The binder covers a mostly helical patch on the toxin component of a PIN-family toxin-antitoxin system from the Terrabacteria group. Leucines, alanines and a loop proline make much of this surface nonpolar, with arginines and a glutamate alongside.

Target sequence: MRVLIDTNILISALLFPSSVPARALLRAVSEDELVLCDQNIAELREVLRRKAPARLPAAEALLAELSYELIPAVVNTQKTIRDEKDQPILNAAVLYEVDAVVTGDKDFLSLGLARPRCLTAAQYLRKEW

Starting nanobody (VHH): DVQLVESGGGLVQAGGSLRVSCAASGRTKSIYFLGWFRQAPGKEREFVAAILYLFGTTYYADSVKGRFTISRDSAKNTVYLQMNSLKPEDTAVYYCAALTNIDADDPDRPEDYDYWGQGTQVTVSS

Folding the sequences together gives this model.
Amino acid sequence: MRVLIDTNILISALLFPSSVPARALLRAVSEDELVLCDQNIAELREVLRRKAPARLPAAEALLAELSYELIPAVVNTQKTIRDEKDQPILNAAVLYEVDAVVTGDKDFLSLGLARPRCLTAAQYLRKEW
Amino acid sequence: DVQLVESGGGLVQAGGSLRVSCAASGRTKSIYFLGWFRQAPGKEREFVAAILYLFGTTYYADSVKGRFTISRDSAKNTVYLQMNSLKPEDTAVYYCAALTNIDADDPDRPEDYDYWGQGTQVTVSS
């Protein structure tokens, strides 16, 4: 399965390595195929720069160690998600045939798509999806 | 599968230092904890130290805290155990082990580890 991990999951994993989000990231790396969108990586860096700049070196070390497929955010005119900032990430997930998006974002979780399936970290870990 | 190869064991005087290494290969992305255990003759295998492989968080048995340091070189897929202030009681075969079940709560239970190295002998003389 090709699994896209959202920015907030990456932040939570970095800050709390034994947490449910951290375990979801590890599962994507070890049992599935990790996908990251370039916009999610840029958002991770910006959030850390503003709120926890001491954590930036650890985040860069993590990104350098992860084995992942990088996909570009895809800008278009067709709106299918409420939060316009998330549309390019959703477009990329659809275009690059991502199987699942692991996220805490209600706008993603409410879409009801068959592919990508949008899951919380807990749902992804339960293998009931 | 994960394969683990220890190296760096040997004979050292009490109070001395030694570094043992564990080279990991195969499906190394599946490693949740990488741990060191040791076994002296006639004793059960005991926990020494572990590292949360991806994130680098470290765990130590009380008997080695402040003397031993576990670390990881991600470029080489190698975990090190730096052993300082060695005592005769540290004499054992040291085993590297990998725990791959992400549902495990504690890194200190040898029965939870899926893959084991062959071991390296550490002997501390008085």

Residues are numbered sequentially along each chain, not by an antibody scheme. The structures and all changes in binding come from a computational model that scores predicted interfaces, so nothing here is measured. Each mutant makes one swap in the best design so far and is compared with that design.

## Mutant 1: R27->S

In the binder's CDR1, R27->S is disfavored by the calculation. The arginine hydrogen-bonds to the backbone of target S30, and serine is probably too short to reach that far. The mutant cannot be placed reliably on the target, and the starting design stays.

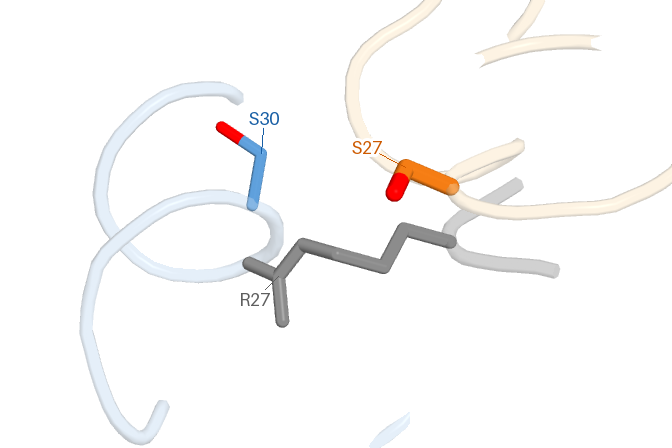
Binder R27->S beside target S30, with the old side chain gray, the new one orange and target residues blue. Only one of the repeated predictions is pictured each time, with dashes for its possible hydrogen bonds; only those that persist from model to model count as bonds in the text.

## Mutant 2: I102->K

The calculation disfavors I102->K in CDR3. Isoleucine lies against target R23, L26 and R27, whereas the lysine mutant has no dependable binding geometry. A positive charge beside two arginines is a plausible liability.

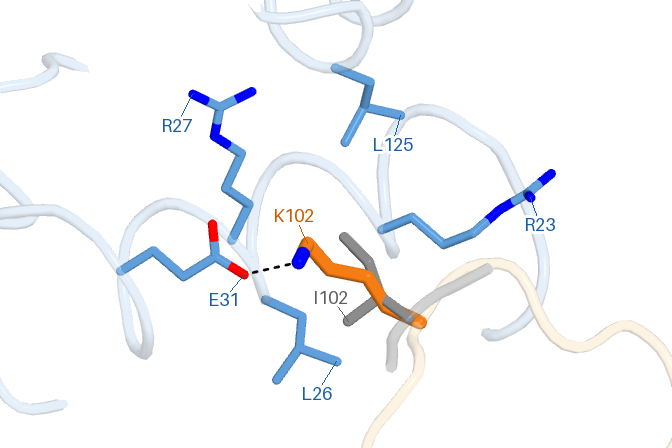
I102->K with target R23, L26, R27, E31 and L125.

## Mutant 3: L54->T

L54->T, in CDR2, comes out disfavored. The leucine nestles against target L62 and L66, and a shorter, more polar threonine would likely cover them poorly. The model is unsure how this mutant docks.

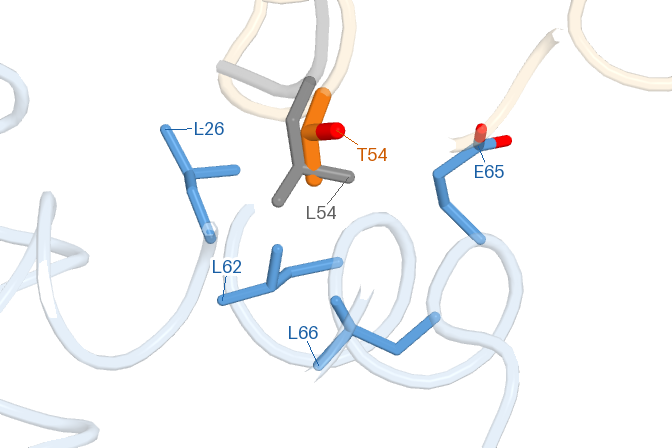
L54->T with target L26, L62, E65 and L66.

## Mutant 4: L54->H

Histidine at the same position, L54->H, is also disfavored. Its placement is uncertain too, so no new contacts can be read. Histidine has more bulk than threonine, which suggests that polarity is the shared problem next to the target's leucines.

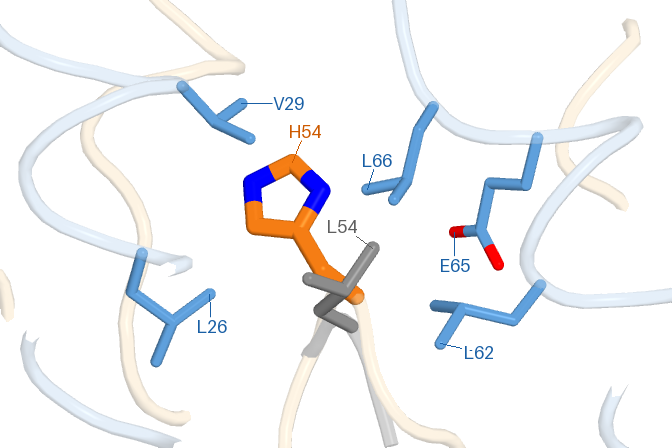
L54->H with target L26, V29, L62, E65 and L66.

## Mutant 5: S30->F

The CDR1 swap S30->F is disfavored by the calculation. The binder's serine only grazes the target's own S30, so there is little contact to lose, yet the modelled complex becomes unreliable. The ring may crowd the interface or disturb the loop, but the contacts do not settle it.

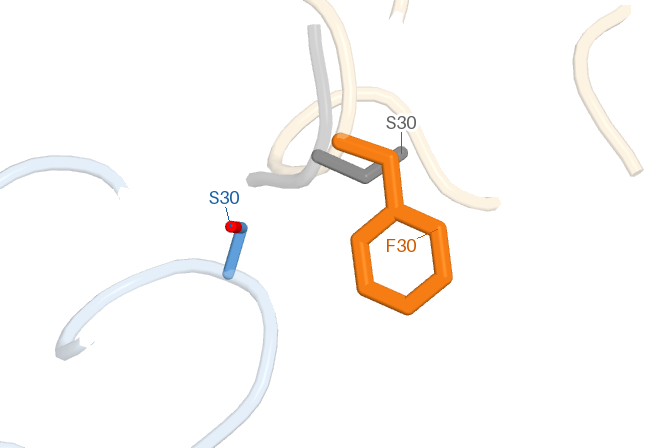
Binder S30->F beside target S30.

## Mutant 6: K29->S

With K29->S, also in CDR1, the calculation gives a disfavored result. Lysine rests against target V29, presumably through the hydrocarbon part of its side chain, which serine lacks. No trustworthy arrangement emerges for the mutant.

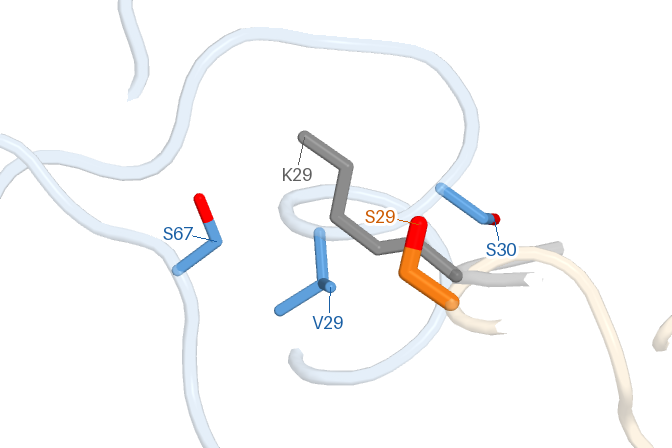
K29->S with target V29, S30 and S67.

## Mutant 7: L52->W

The calculation disfavors L52->W in CDR2. Leucine sits against P17 in a target loop, and with tryptophan the docking becomes doubtful. The much larger ring system may not fit the available space.

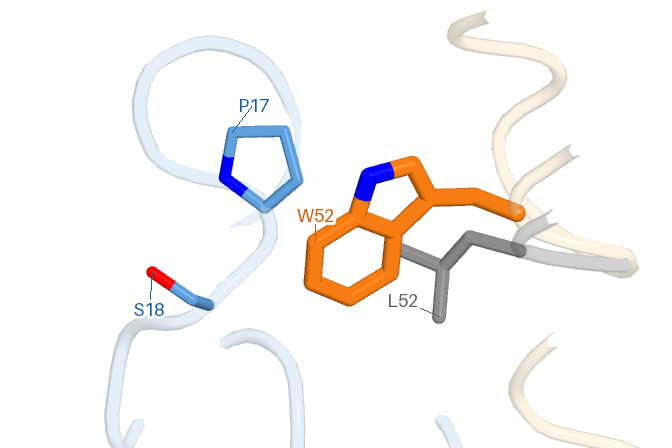
L52->W with target P17 and S18.

## Mutant 8: I102->Y

Back in CDR3, I102->Y is disfavored. Isoleucine's packing against target R23, L26 and R27 gives way to an uncertain complex. Tyrosine carries no charge, so its failure alongside lysine's suggests that size and shape matter here too.

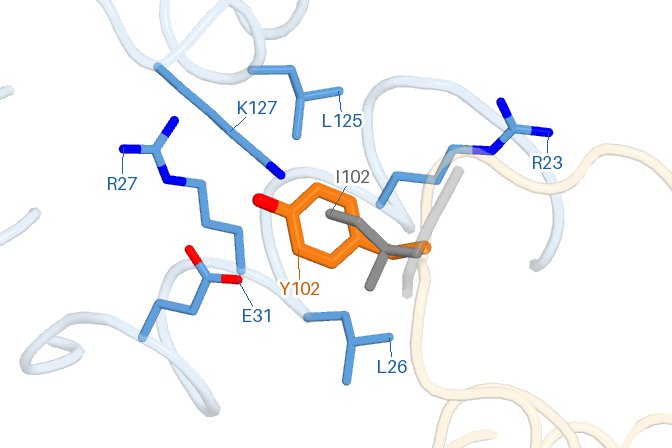
I102->Y with target R23, L26, R27, E31, L125 and K127.

## Mutant 9: D103->E

The calculation is essentially indifferent to D103->E in CDR3. Aspartate just brushes target R23, and the longer glutamate brushes both R23 and R27. Neither acid forms a salt bridge despite the nearby arginines, and the swap is not kept.

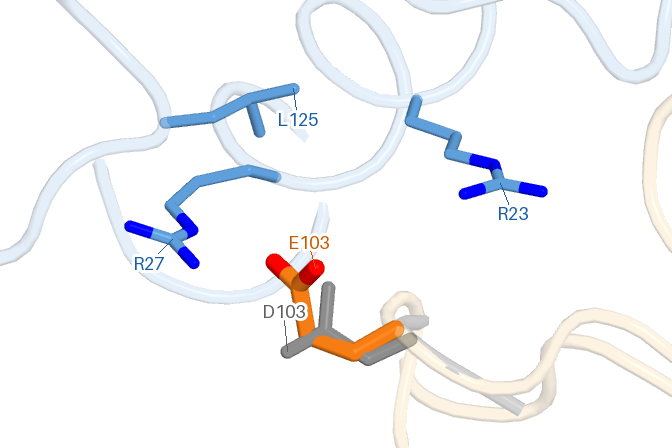
D103->E with target R23, R27 and L125.

## Mutant 10: D103->G

D103->G is about neutral as well. Glycine retains the same marginal contact with target R23. Since removing the side chain costs so little, the aspartate seems to contribute little on balance. The starting design remains the best so far.

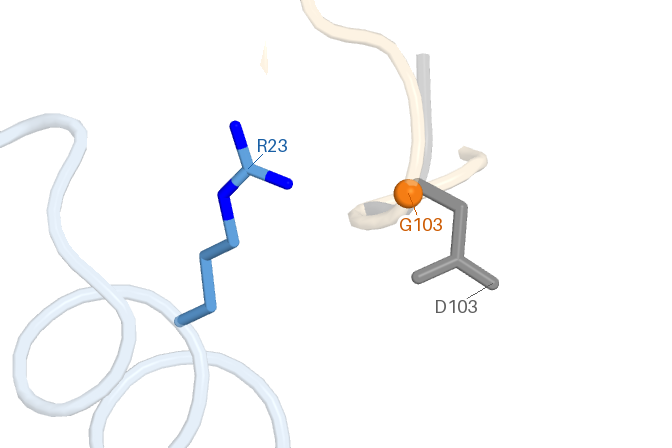
D103->G beside target R23.

## Mutant 11: D103->M

D103->M is favored by the calculation. The faint contact with target R23 becomes a hydrogen bond from the binder's backbone, and over in CDR2, L54 gains packing against target E65. The new bond does not involve the methionine side chain, so the benefit may come from how the loop settles. This mutant becomes the best design so far.

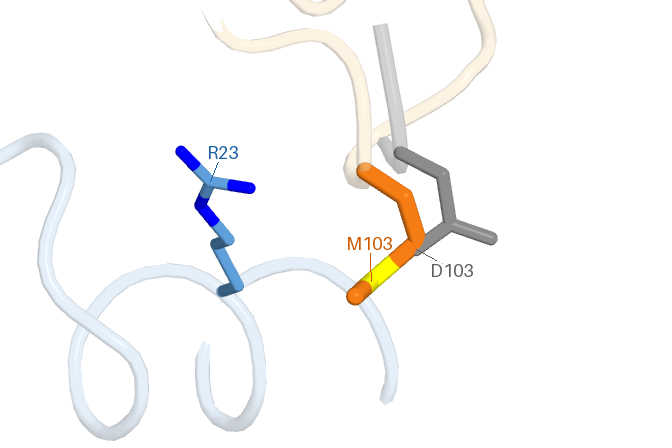
D103->M beside target R23.

## Mutant 12: I102->L

On the M103 background, I102->L is disfavored. Both isomers make a backbone hydrogen bond to target R23 and pack against target R27, but leucine trades packing on R23 for L26. The binder's neighboring M103 also loses its backbone bond to R23. Moving the branch point apparently shifts the loop, so hydrophobicity alone seems insufficient, and I102 stays.

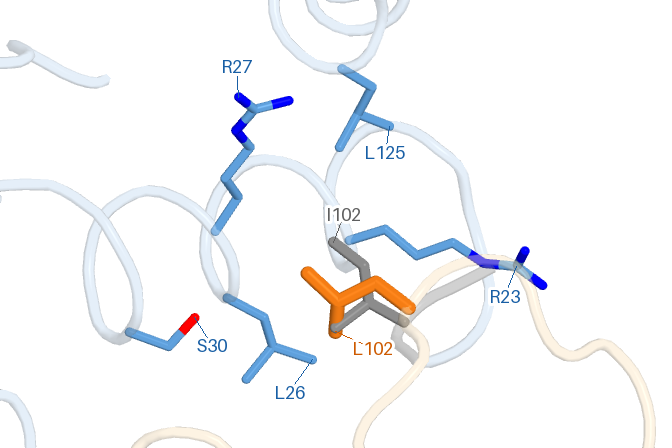
I102->L with target R23, L26, R27, S30 and L125.

## Mutant 13: M103->I

The calculation strongly disfavors M103->I. Methionine's backbone bonds to target R23, while the isoleucine mutant has no credible placement. Aspartate, glutamate, glycine and methionine are all accommodated here, and none branches at the beta carbon. Isoleucine does, which may restrict the backbone shape this loop needs.

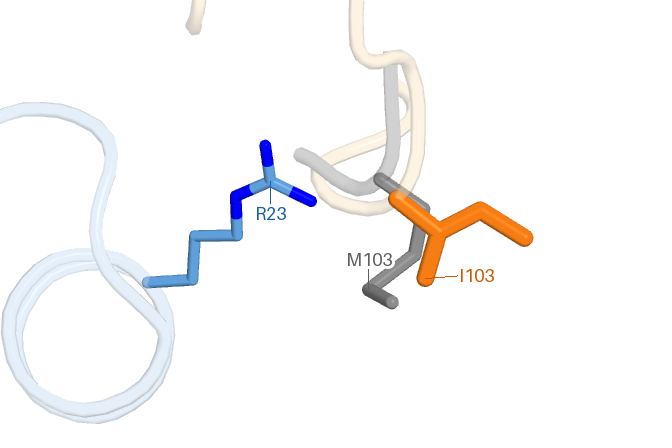
M103->I beside target R23.

## Mutant 14: F55->I

F55->I, in CDR2, is heavily disfavored. The phenylalanine ring contacts target A13, P17, A22, L26 and L62, and without it the model cannot seat the binder with confidence. Isoleucine is also nonpolar, but probably lacks the reach and flat surface to fill this pocket.

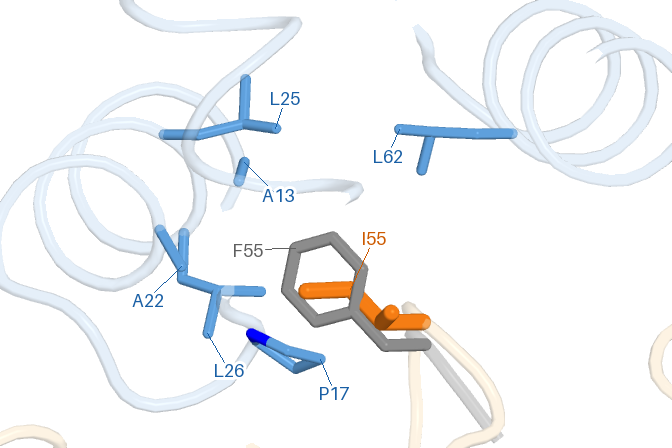
F55->I with target A13, P17, A22, L25, L26 and L62.

## Mutant 15: L54->F

The calculation strongly favors L54->F. In the best design so far, leucine touches target L26, L62, E65 and L66, while phenylalanine packs against only L26 and E65, so the contacts alone do not explain the gain. A broad nonpolar ring may suit this surface better, consistent with the poor showing of polar threonine and histidine. F54 is carried forward with M103.

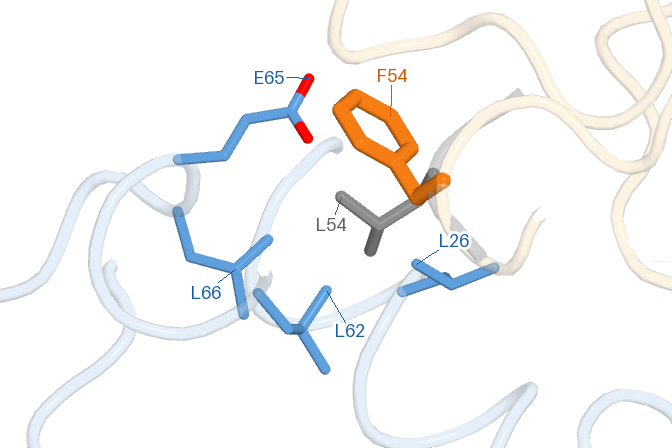
L54->F with target L26, L62, E65 and L66.

## Mutant 16: L52->V

Shortening the binder's side chain with L52->V is strongly disfavored. Leucine packs against target P17, which valine hardly reaches. Taken with the tryptophan result, this suggests a narrow preference in size and shape, and L52 is retained.

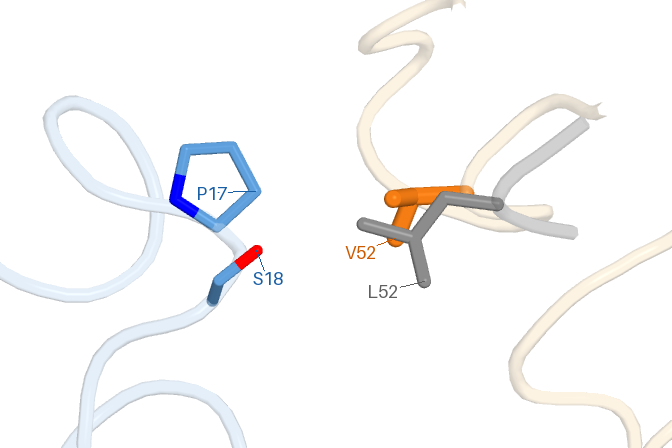
L52->V with target P17 and S18.

## Mutant 17: F55->Y

F55->Y is favored by the calculation. Tyrosine keeps the ring's contacts with target A13, P17, A22, L26 and L62, adds L14, and hydrogen-bonds to the backbone of A13. It appears to preserve the aromatic fit that isoleucine lacks while finding a partner for its hydroxyl.

The rest of the interface adjusts too. Binder F54 picks up target L62 and L66, and framework S74 bonds to target E65. Meanwhile, binder Y32 loses a hydrogen bond to target R23, and binder L52 loses its packing on P17, so that contact may not be leucine's only role. This mutant is the new best design so far.

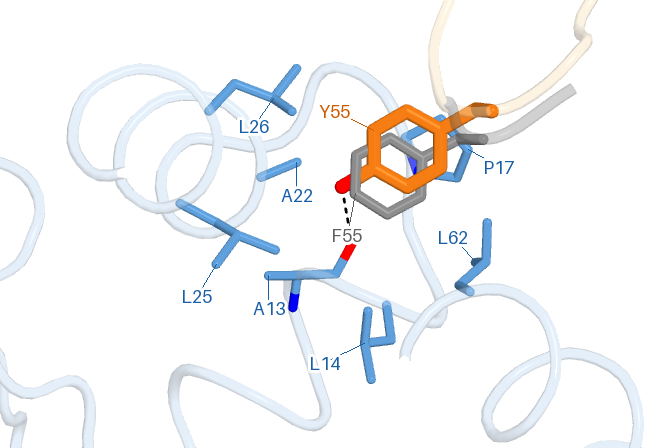
F55->Y with target A13, L14, P17, A22, L25, L26 and L62.

## Mutant 18: D105->N

D105->N in CDR3 leaves the calculated result about level. Aspartate's salt bridge with target R23 becomes a hydrogen bond from asparagine. A neutral polar partner seems adequate here, but it offers no clear gain, so D105 stays.

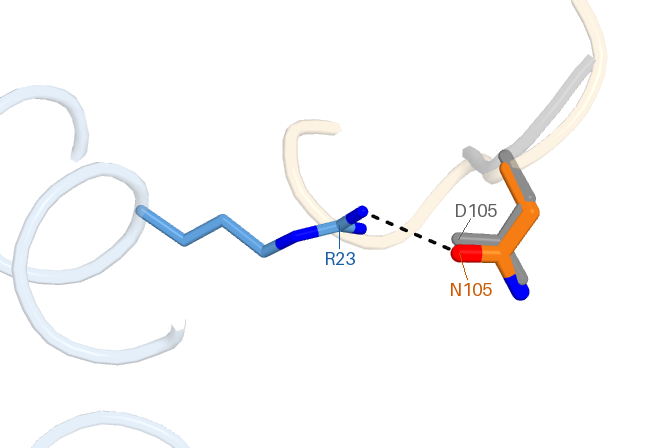
D105->N beside target R23.

## The final design

The best design overall is mutant 17, which carries L54->F, F55->Y and D103->M. The calculation favors it strongly over the start, and its interface is predicted with confidence.

Final sequence: DVQLVESGGGLVQAGGSLRVSCAASGRTKSIYFLGWFRQAPGKEREFVAAILYFYGTTYYADSVKGRFTISRDSAKNTVYLQMNSLKPEDTAVYYCAALTNIMADDPDRPEDYDYWGQGTQVTVSS

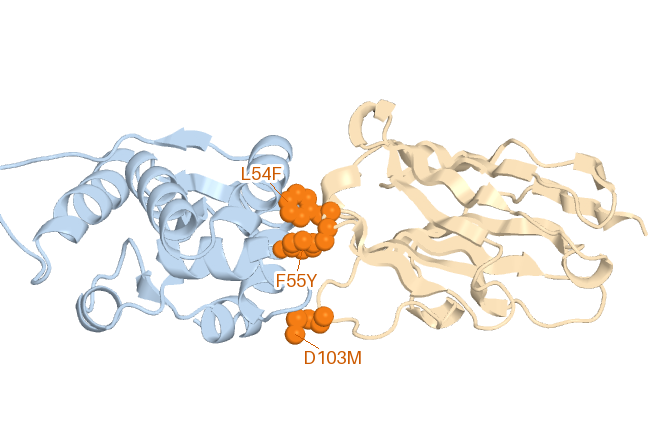
The whole final complex, with the target pale blue, the binder pale orange and the side chains that differ from the start as orange spheres.

## What this target wants

The predictions favor two aromatic residues in the binder's CDR2. F54 covers target L26, L62, E65 and L66, while Y55 sits among target A13, L14, P17, A22, L26 and L62 and bonds to the A13 backbone. Position 52 does best with leucine among the residues tried.

In CDR3, the modelled interface centers on target R23, which hydrogen-bonds to the backbone of binder I102, M103 and A104 and forms a salt bridge with binder D105. The calculation prefers isoleucine at 102 and methionine at 103, where it also touches target L125 in the final complex. Position 105 accepts aspartate or asparagine.

In CDR1, the long side chains of binder R27 and K29 are favored over serine, with R27 reaching the backbone of target S30 and K29 lying against target V29 and S67. Binder Y32 contacts target L26, and framework R72 and S74 engage target E65, though these three positions are untested by swaps.

On the binder, the predictions argue against polar residues at 54, isoleucine in place of the ring at 55, valine or tryptophan at 52, and phenylalanine at 30. They also disfavor lysine, tyrosine or even leucine at 102, and beta-branched isoleucine at 103.